A nanobody against a bacterial PIN domain protein

The surface this nanobody covers on its target, a bacterial PIN domain-containing protein, is made of the start of the chain, neighbouring loops and the end of a helix. Every structure and binding effect we discuss is inferred by computation, not observed.

Here is the target: MIVVDTNIIAYLLIPGKKTAEAEKVFKRDSQWSSSRLWRSEFRNVLINYLRHEYIDLIQAFDIMNKAELLMKGREFEVPSPAILSTSFNSKCNAYDCEFVVLAKELGVKLITTDKLVLREFPAASISIDAYLSNN

And the starting nanobody: DVQLQESGGGLVQAGGSLRLSCAASGSPLSEYIVGWWRQAPGKEREFVARIERDGKIALADSVKGRFTISIDSAENTLALQMNRLKPEDTAVYYCFAAKKKFYWGQGTQVTVSS

A model of the two together, with the target as the first chain:
């Protein structure tokens, strides 16, 4: 079991530069958990893709449905006191700290490409490259 | 919602064994990711063991080969069998369950004397 942020989910389900890497992460561990915040962030990613005409509305509905099926039963509400204290004691914002706190609470790593999160939380987070290099 | 109550803590000599139990009420533990965390004085909570909803077990490296985690679905209890205990295993042990939210017990003290 691993925790993923919204960008890792997007890399897997929206074809692009990092899709192959995200597929390797999924092949290694298909048990992806995340904060329920991912839903709101993922919808905003899809809106940006729609407005740049990378996808049409039917494709956006299909991608969102696939993301919801992928994450079904592995979405968590993260406690506000833990988010606030973790964010306040770091340089990371509260949105990123939802995923960090979830990984800490589950006793697993957050897979992320966010360089600030990786620097601020080296014990709780791991990059895609570092994760794939581990045995 | 689920409520969790730990029991089975106590004082034991190094090399001894203890069995912790966590009684759950309100919901079946089978619907949750369940496990054990521990906290030594002046230290952060550390992960001990977890059972995922599909039955997959994860153990911290420090307890592999010594600790066993299990669910009794009929009694709706989570157990931690602790063998070959060491002084560094001394901590308050917490049962947890996670689905949409996280639920914690109040903890049970385990003390391992040399």
């Amino acid at each position: 079991m691993i925790v993923v942020d919204t960008n890792i989910i997007a890399y897997l389900l929206i074809p692009g530069k990092k899709t192959a890497e995200a597929e390797k992460v999924f092949k290694r561990d298909s048990q992806w958990s995340s904060s329920r915040l991912w839903r709101s962030e993922f919808r905003n990613v899809l809106i940006n893709y729609l407005r740049h005409e990378y996808i049409d509305l039917i494709q956006a509905f299909d991608i969102m449905n696939k993301a919801e099926l992928l994450m079904k039963g592995r979405e968590f509400e993260v406690p506000s006191p833990a988010i606030l204290s973790t964010s306040f004691n770091s340089k990371c914002n509260a949105y990123d700290c939802e995923f960090v706190v979830l990984a800490k609470e589950l006793g697993v790593k957050l897979i992320t490409t966010d360089k600030l999160v990786l620097r601020e939380f080296p014990a709780a987070s791991i990059s895609i490259d570092a994760y794939l290099s581990n045995n | 919602d689920v409520q969790l109550q730990e029991s089975g803590g106590g004082l034991v000599q190094a090399g001894g064994s203890l069995r912790l139990s966590c009684a759950a009420s309100g919901s079946p533990l089978s619907e949750y990711i369940v496990g054990w965390w521990r906290q030594a004085p002046g230290k952060e909570r550390e992960f001990v063991a977890r059972i995922e909803r599909d039955g997959k077990i994860a153990l911290a490296d420090s307890v592999k080969g010594r600790f066993t985690i299990s669910i009794d679905s009929a009694e709706n209890t989570l157990a931690l069998q602790m063998n070959r205990l060491k002084p560094e295993d001394t901590a308050v042990y917490y049962c947890f369950a996670a689905k949409k939210k996280f639920y914690w017990g109040q903890g049970t003290q385990v003390t391992v004397s040399s």

We number sequentially along each chain, without an antibody scheme. The binder's Phe102, in CDR3, rests against target Phe76, Leu102, Glu105 and Leu106. Its Ile33, in CDR1, meets target Met1 and Phe76, and Arg50, in CDR2, hydrogen-bonds to the backbone of target Leu106. Mutations are always in the binder, and each variant is built on and compared with the reference, our best design so far.

Ile33Leu with Phe102Ile is predicted to weaken binding greatly. No reliable pose emerges, so we can only reason from the old contacts. Both residues lay against target Phe76, and isoleucine may cover that patch less well than a flat ring.

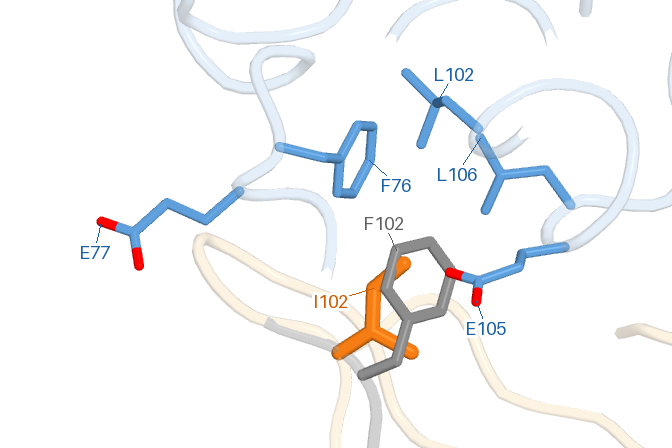
Phe102Ile beside target Phe76, Leu102 and Leu106, with the old side chain gray, the new orange and target residues blue. Only one of the repeated predictions is pictured each time, with dashes for its possible hydrogen bonds; the text follows the consensus of the predictions, so the two can differ.

After Lys100Ser and Lys101Tyr in CDR3, modelled binding remains comparable. Position 100 keeps its backbone hydrogen bond to target Glu77, which needs no particular side chain, and tyrosine leans on Glu77 as lysine did. We keep the reference.

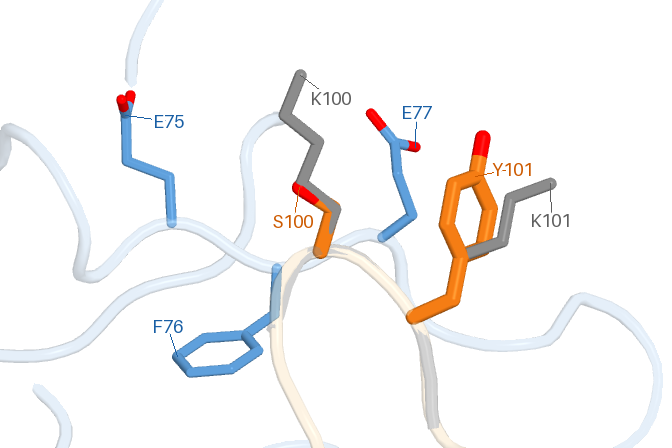
Lys100Ser and Lys101Tyr near target Glu75, Phe76 and Glu77.

Now Ile33Val, Asp54Asn, Lys100Tyr and Phe102Ser versus the reference: the variant is expected to bind more weakly. Its placement is uncertain. Small, polar serine probably leaves the hydrophobic patch under Phe102 uncovered, though four mutations share the result.

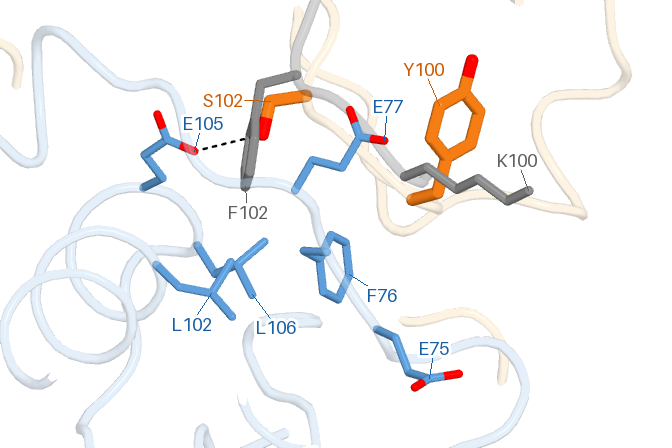
Phe102Ser and Lys100Tyr with target Phe76, Glu77 and Leu106.

For Glu52Arg, Arg53Asn, Lys101Met and Phe102Ser, the prediction is a large loss of affinity. No pose is dependable. Besides removing the ring, this reverses a charge beside target Met1 and shortens the side chain that bonded to target Gly73.

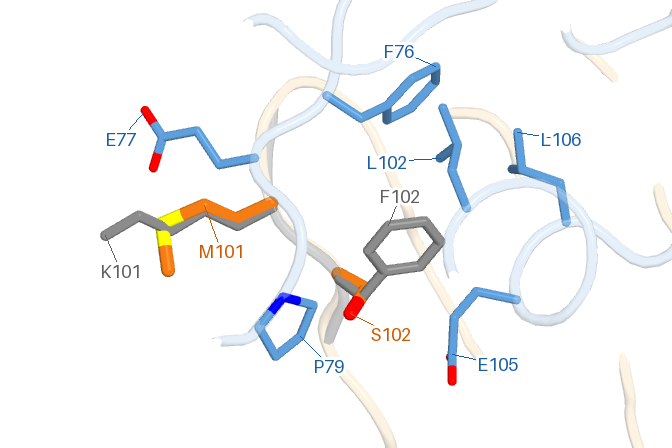
Phe102Ser and Lys101Met, overlaid on the earlier pose, near target Phe76, Glu77 and Leu106.

Arg50Glu with Lys101Tyr weakens predicted binding sharply. The pose is unresolved. Tyr101 was tolerated earlier, so suspicion falls on position 50: arginine can donate a hydrogen bond to the backbone carbonyl of target Leu106, and glutamate cannot.

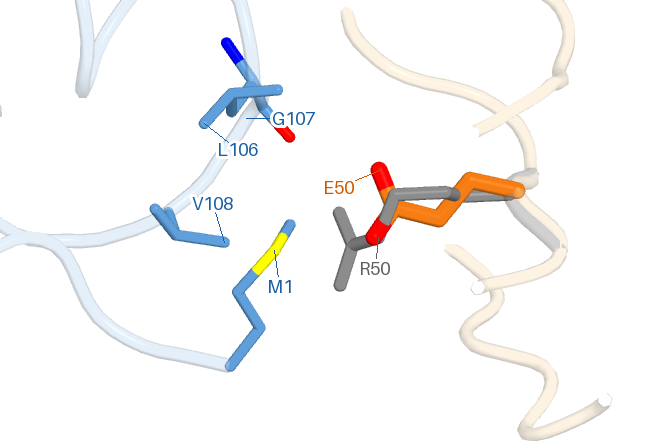
Arg50Glu, overlaid on the earlier pose, beside target Met1, Leu106 and Gly107.

After Arg53Met and Phe102Tyr, computed binding deteriorates badly. We get no trustworthy pose. Methionine cannot replace arginine's bond to target Gly73, and tyrosine's hydroxyl may fit poorly among the target's leucines; we cannot separate the two effects.

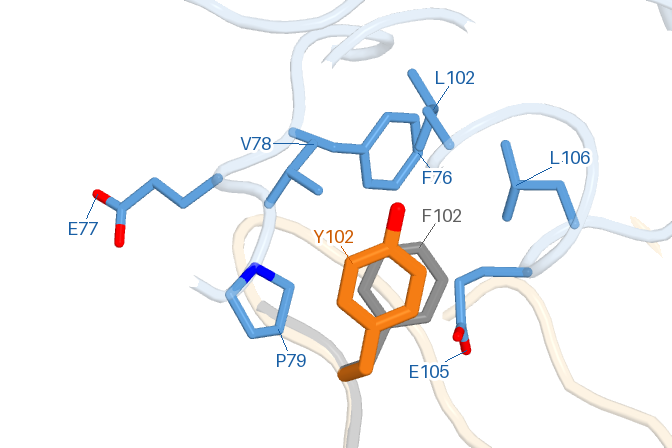
Phe102Tyr among target Phe76, Leu102, Glu105 and Leu106.

So, Asp54Thr with Phe102Ile against the reference: the variant is predicted to bind less tightly. Again the pose is unclear. Asp54 only grazed target Gln31, which makes the missing ring the likelier cause.

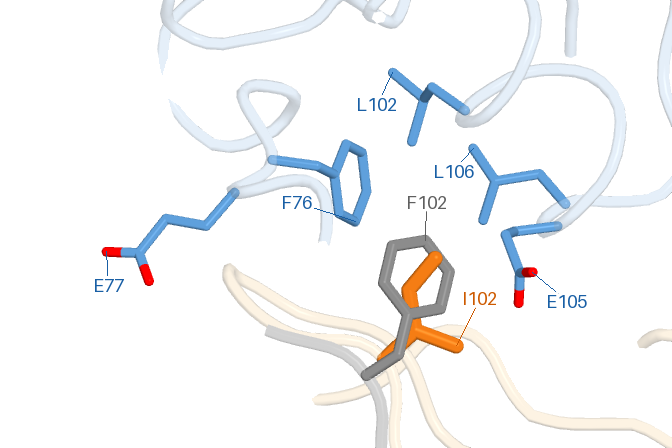
Phe102Ile facing target Phe76, Leu102 and Leu106.

For Ile33Gly, Glu52Ile, Lys99Arg and Lys101Arg, we have a steep predicted loss of affinity. No convincing complex forms. The lysine swaps conserve charge, but glycine removes the side chain against target Met1 and Phe76, and isoleucine changes another neighbour of Met1, plausibly undermining that corner.

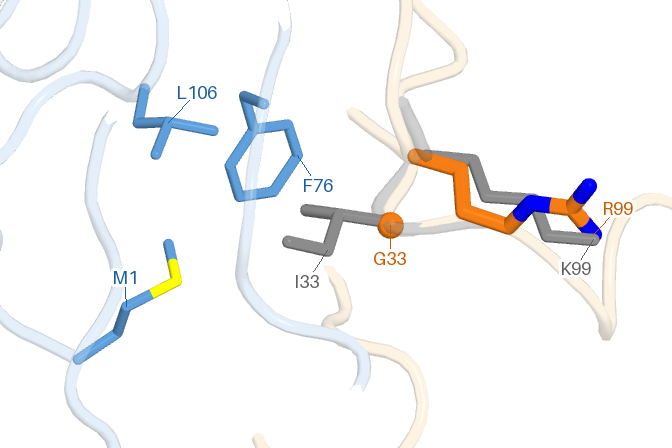
Lys99Arg and Ile33Gly, overlaid on the earlier pose, near target Met1, Phe76 and Leu106.

Val34Ile with Arg53Pro leaves predicted binding about as it is. Position 34, in CDR1, has no lasting target contact either way. Proline gives up the hydrogen bond to target Gly73, suggesting that this bond is dispensable and that Tyr102 was the greater problem earlier. The reference stays.

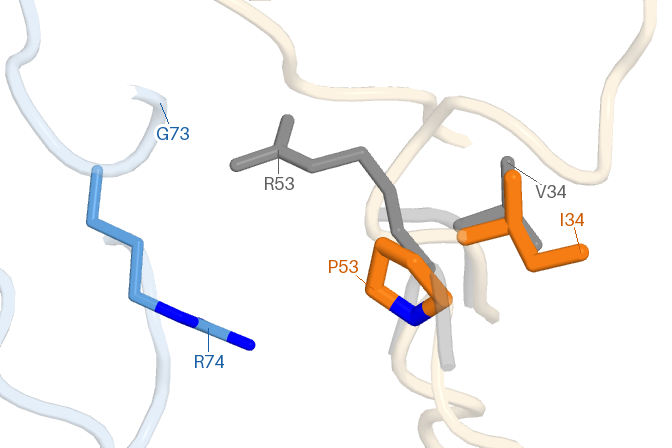
Arg53Pro and Val34Ile, shown with target Gly73 and Arg74.

After Ile33Tyr, Asp54Tyr, Lys99Val and Lys100Asn, modelled binding falls a long way. The variant finds no settled position. Tyrosine may be too bulky where Ile33 fitted against target Met1 and Phe76, but the other mutations could contribute.

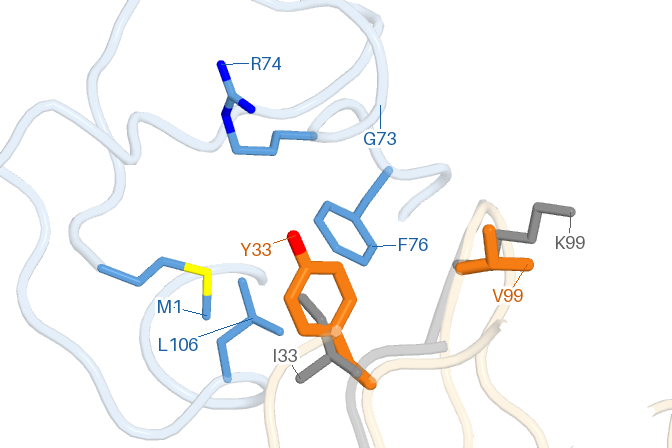
Ile33Tyr and Lys99Val near target Met1, Phe76 and Leu106.

Now Arg53Gln, Asp54Asn, Lys56Arg and Lys100Arg versus the reference: the variant is predicted to bind tighter. In CDR2, Lys56 only brushed target Met1, whereas Arg56 forms a salt bridge with target Asp29. Arg100 keeps the backbone bond to target Glu77 and adds packing against it. Gln53 and Asn54 touch only lightly, while the binder's Glu52 gains a hydrogen bond to the Met1 backbone. Long, positive side chains plausibly suit these acidic spots. All four mutations enter the new reference.

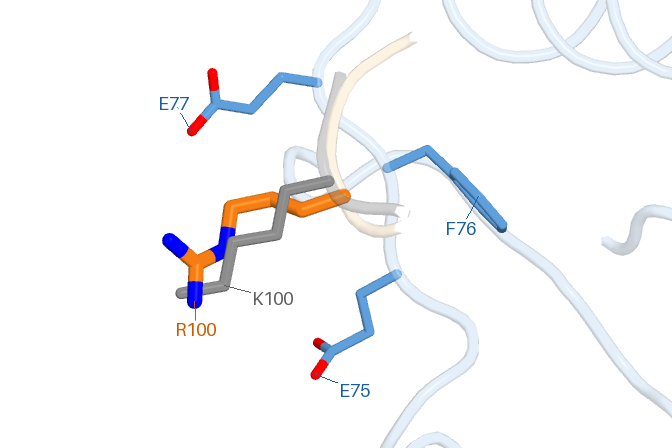
Lys100Arg alongside target Glu75, Phe76 and Glu77.

For Asn54Asp with Arg56Lys, which undoes two of those, the prediction is a loss of affinity. The salt bridge to target Asp29 disappears, as does the light touch on target Gln31. The pair evidently helps, perhaps through arginine's reach, perhaps by removing a negative charge near Asp29. We retain Asn54 and Arg56.

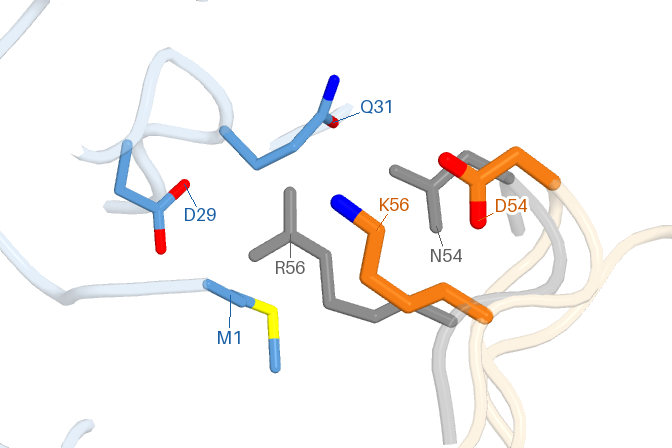
Arg56Lys and Asn54Asp with target Met1, Asp29 and Gln31.

Ile33Val with Ala58Gly strengthens predicted binding. The shorter valine leaves target Met1 and Phe76 for Leu106, while position 58, in CDR2, has no lasting contact before or after. The binder's framework Trp37 trades packing on target Gly107 for a hydrogen bond to the Glu105 backbone, and Arg50 stops packing on Met1. The binder may be settling differently against the helix end. Both mutations join the reference.

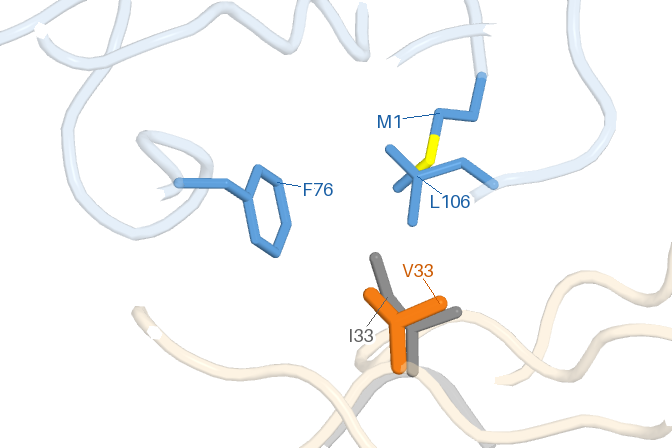
Ile33Val among target Met1, Phe76 and Leu106.

After Arg50Leu and Lys99Arg, computed binding deteriorates severely. No pose can be trusted. Lys99 only skimmed target Glu75 and Phe76, but Arg50 was bonding to the backbone of both Leu106 and Gly107. Leucine, like glutamate, has no side-chain donor, which probably explains both results.

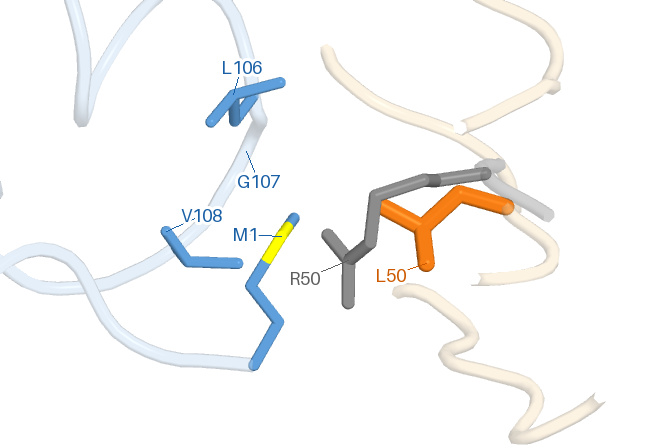
Arg50Leu beside target Met1, Leu106 and Gly107.

So, Val33Pro with Lys101Asn against the reference: the variant is expected to bind far more weakly. Proline moves from target Leu106 to Met1 and Phe76, Asn101 still lies against target Glu77, and the binder's Phe102 picks up target Pro79. Framework Arg45 loses its salt bridge to target Glu105. Proline might distort CDR1, but these contacts hardly explain so large a drop.

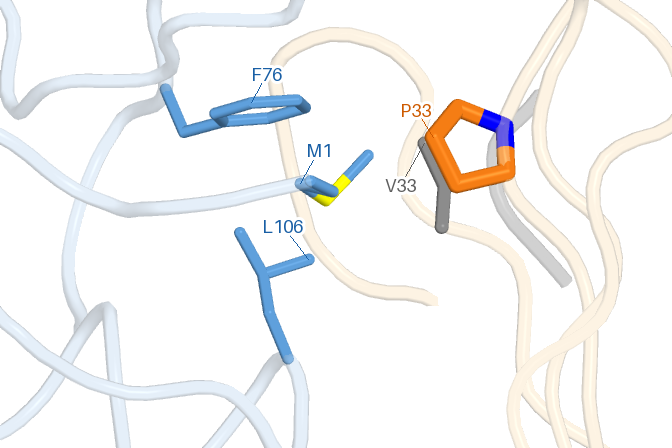
Val33Pro with target Met1, Phe76 and Leu106.

For Val34Thr with Lys101Tyr, the prediction is a gain of affinity. Thr34, like valine, stays clear of the target, and Tyr101 takes over the packing on target Glu77. The binder's Val33 now also reaches target Phe76, which may help. Tyr101 brought no gain alongside Ser100, so we cannot credit it alone. Both mutations are carried forward.

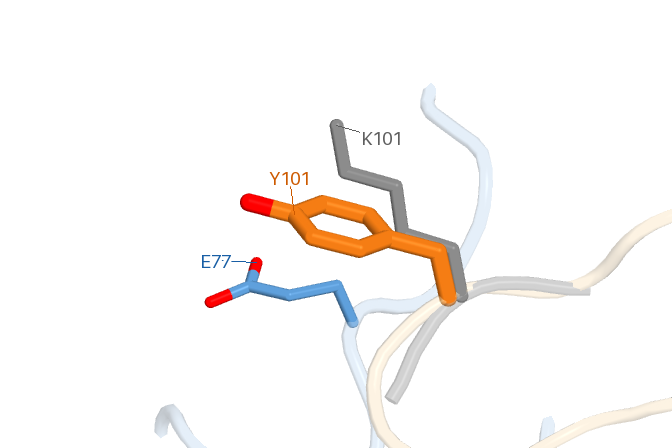
Lys101Tyr next to target Glu77.

That variant is our best overall, predicted to bind far better than the start, with moderate confidence in its interface. It carries Ile33Val, Val34Thr, Arg53Gln, Asp54Asn, Lys56Arg, Ala58Gly, Lys100Arg and Lys101Tyr.

Its sequence is: DVQLQESGGGLVQAGGSLRLSCAASGSPLSEYVTGWWRQAPGKEREFVARIEQNGRIGLADSVKGRFTISIDSAENTLALQMNRLKPEDTAVYYCFAAKRYFYWGQGTQVTVSS

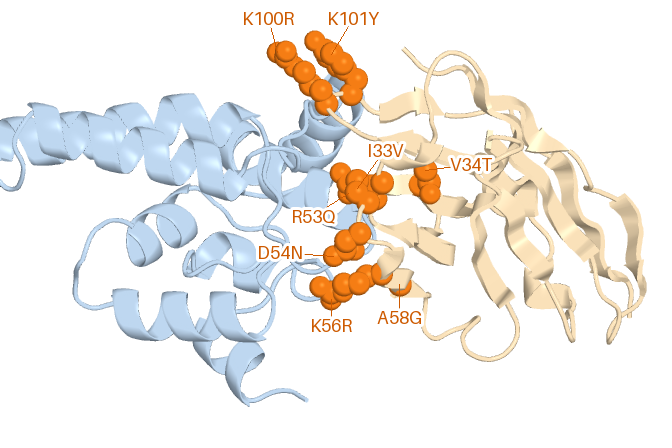
The final complex, with the target pale blue, the binder pale orange and side chains that differ from the start as orange spheres.

What does this target want? The predictions favor a hydrophobic core over its Phe76, Leu102 and Leu106, supplied by phenylalanine at binder position 102 and a compact, branched residue such as valine at 33. They favor arginine at binder position 50, donating hydrogen bonds to the backbone of target Leu106 and Gly107, with Glu52 bonding to target Met1.

Around the rim, they favor arginines facing the target's acids: Arg45 to Glu105, Arg56 to Asp29 with neutral Asn54 nearby, and Arg100 to Glu77, despite the like charge of target Arg36 close by. Binder position 53 looks permissive, although Gln53 ends up bonding to target Gly73, and 101 accepts lysine or tyrosine.

They disfavor replacing Phe102, even with tyrosine, removing the donor at 50, and putting glycine, proline or a bulky ring at 33. Each of those changes came with other mutations, so these cautions remain inferences.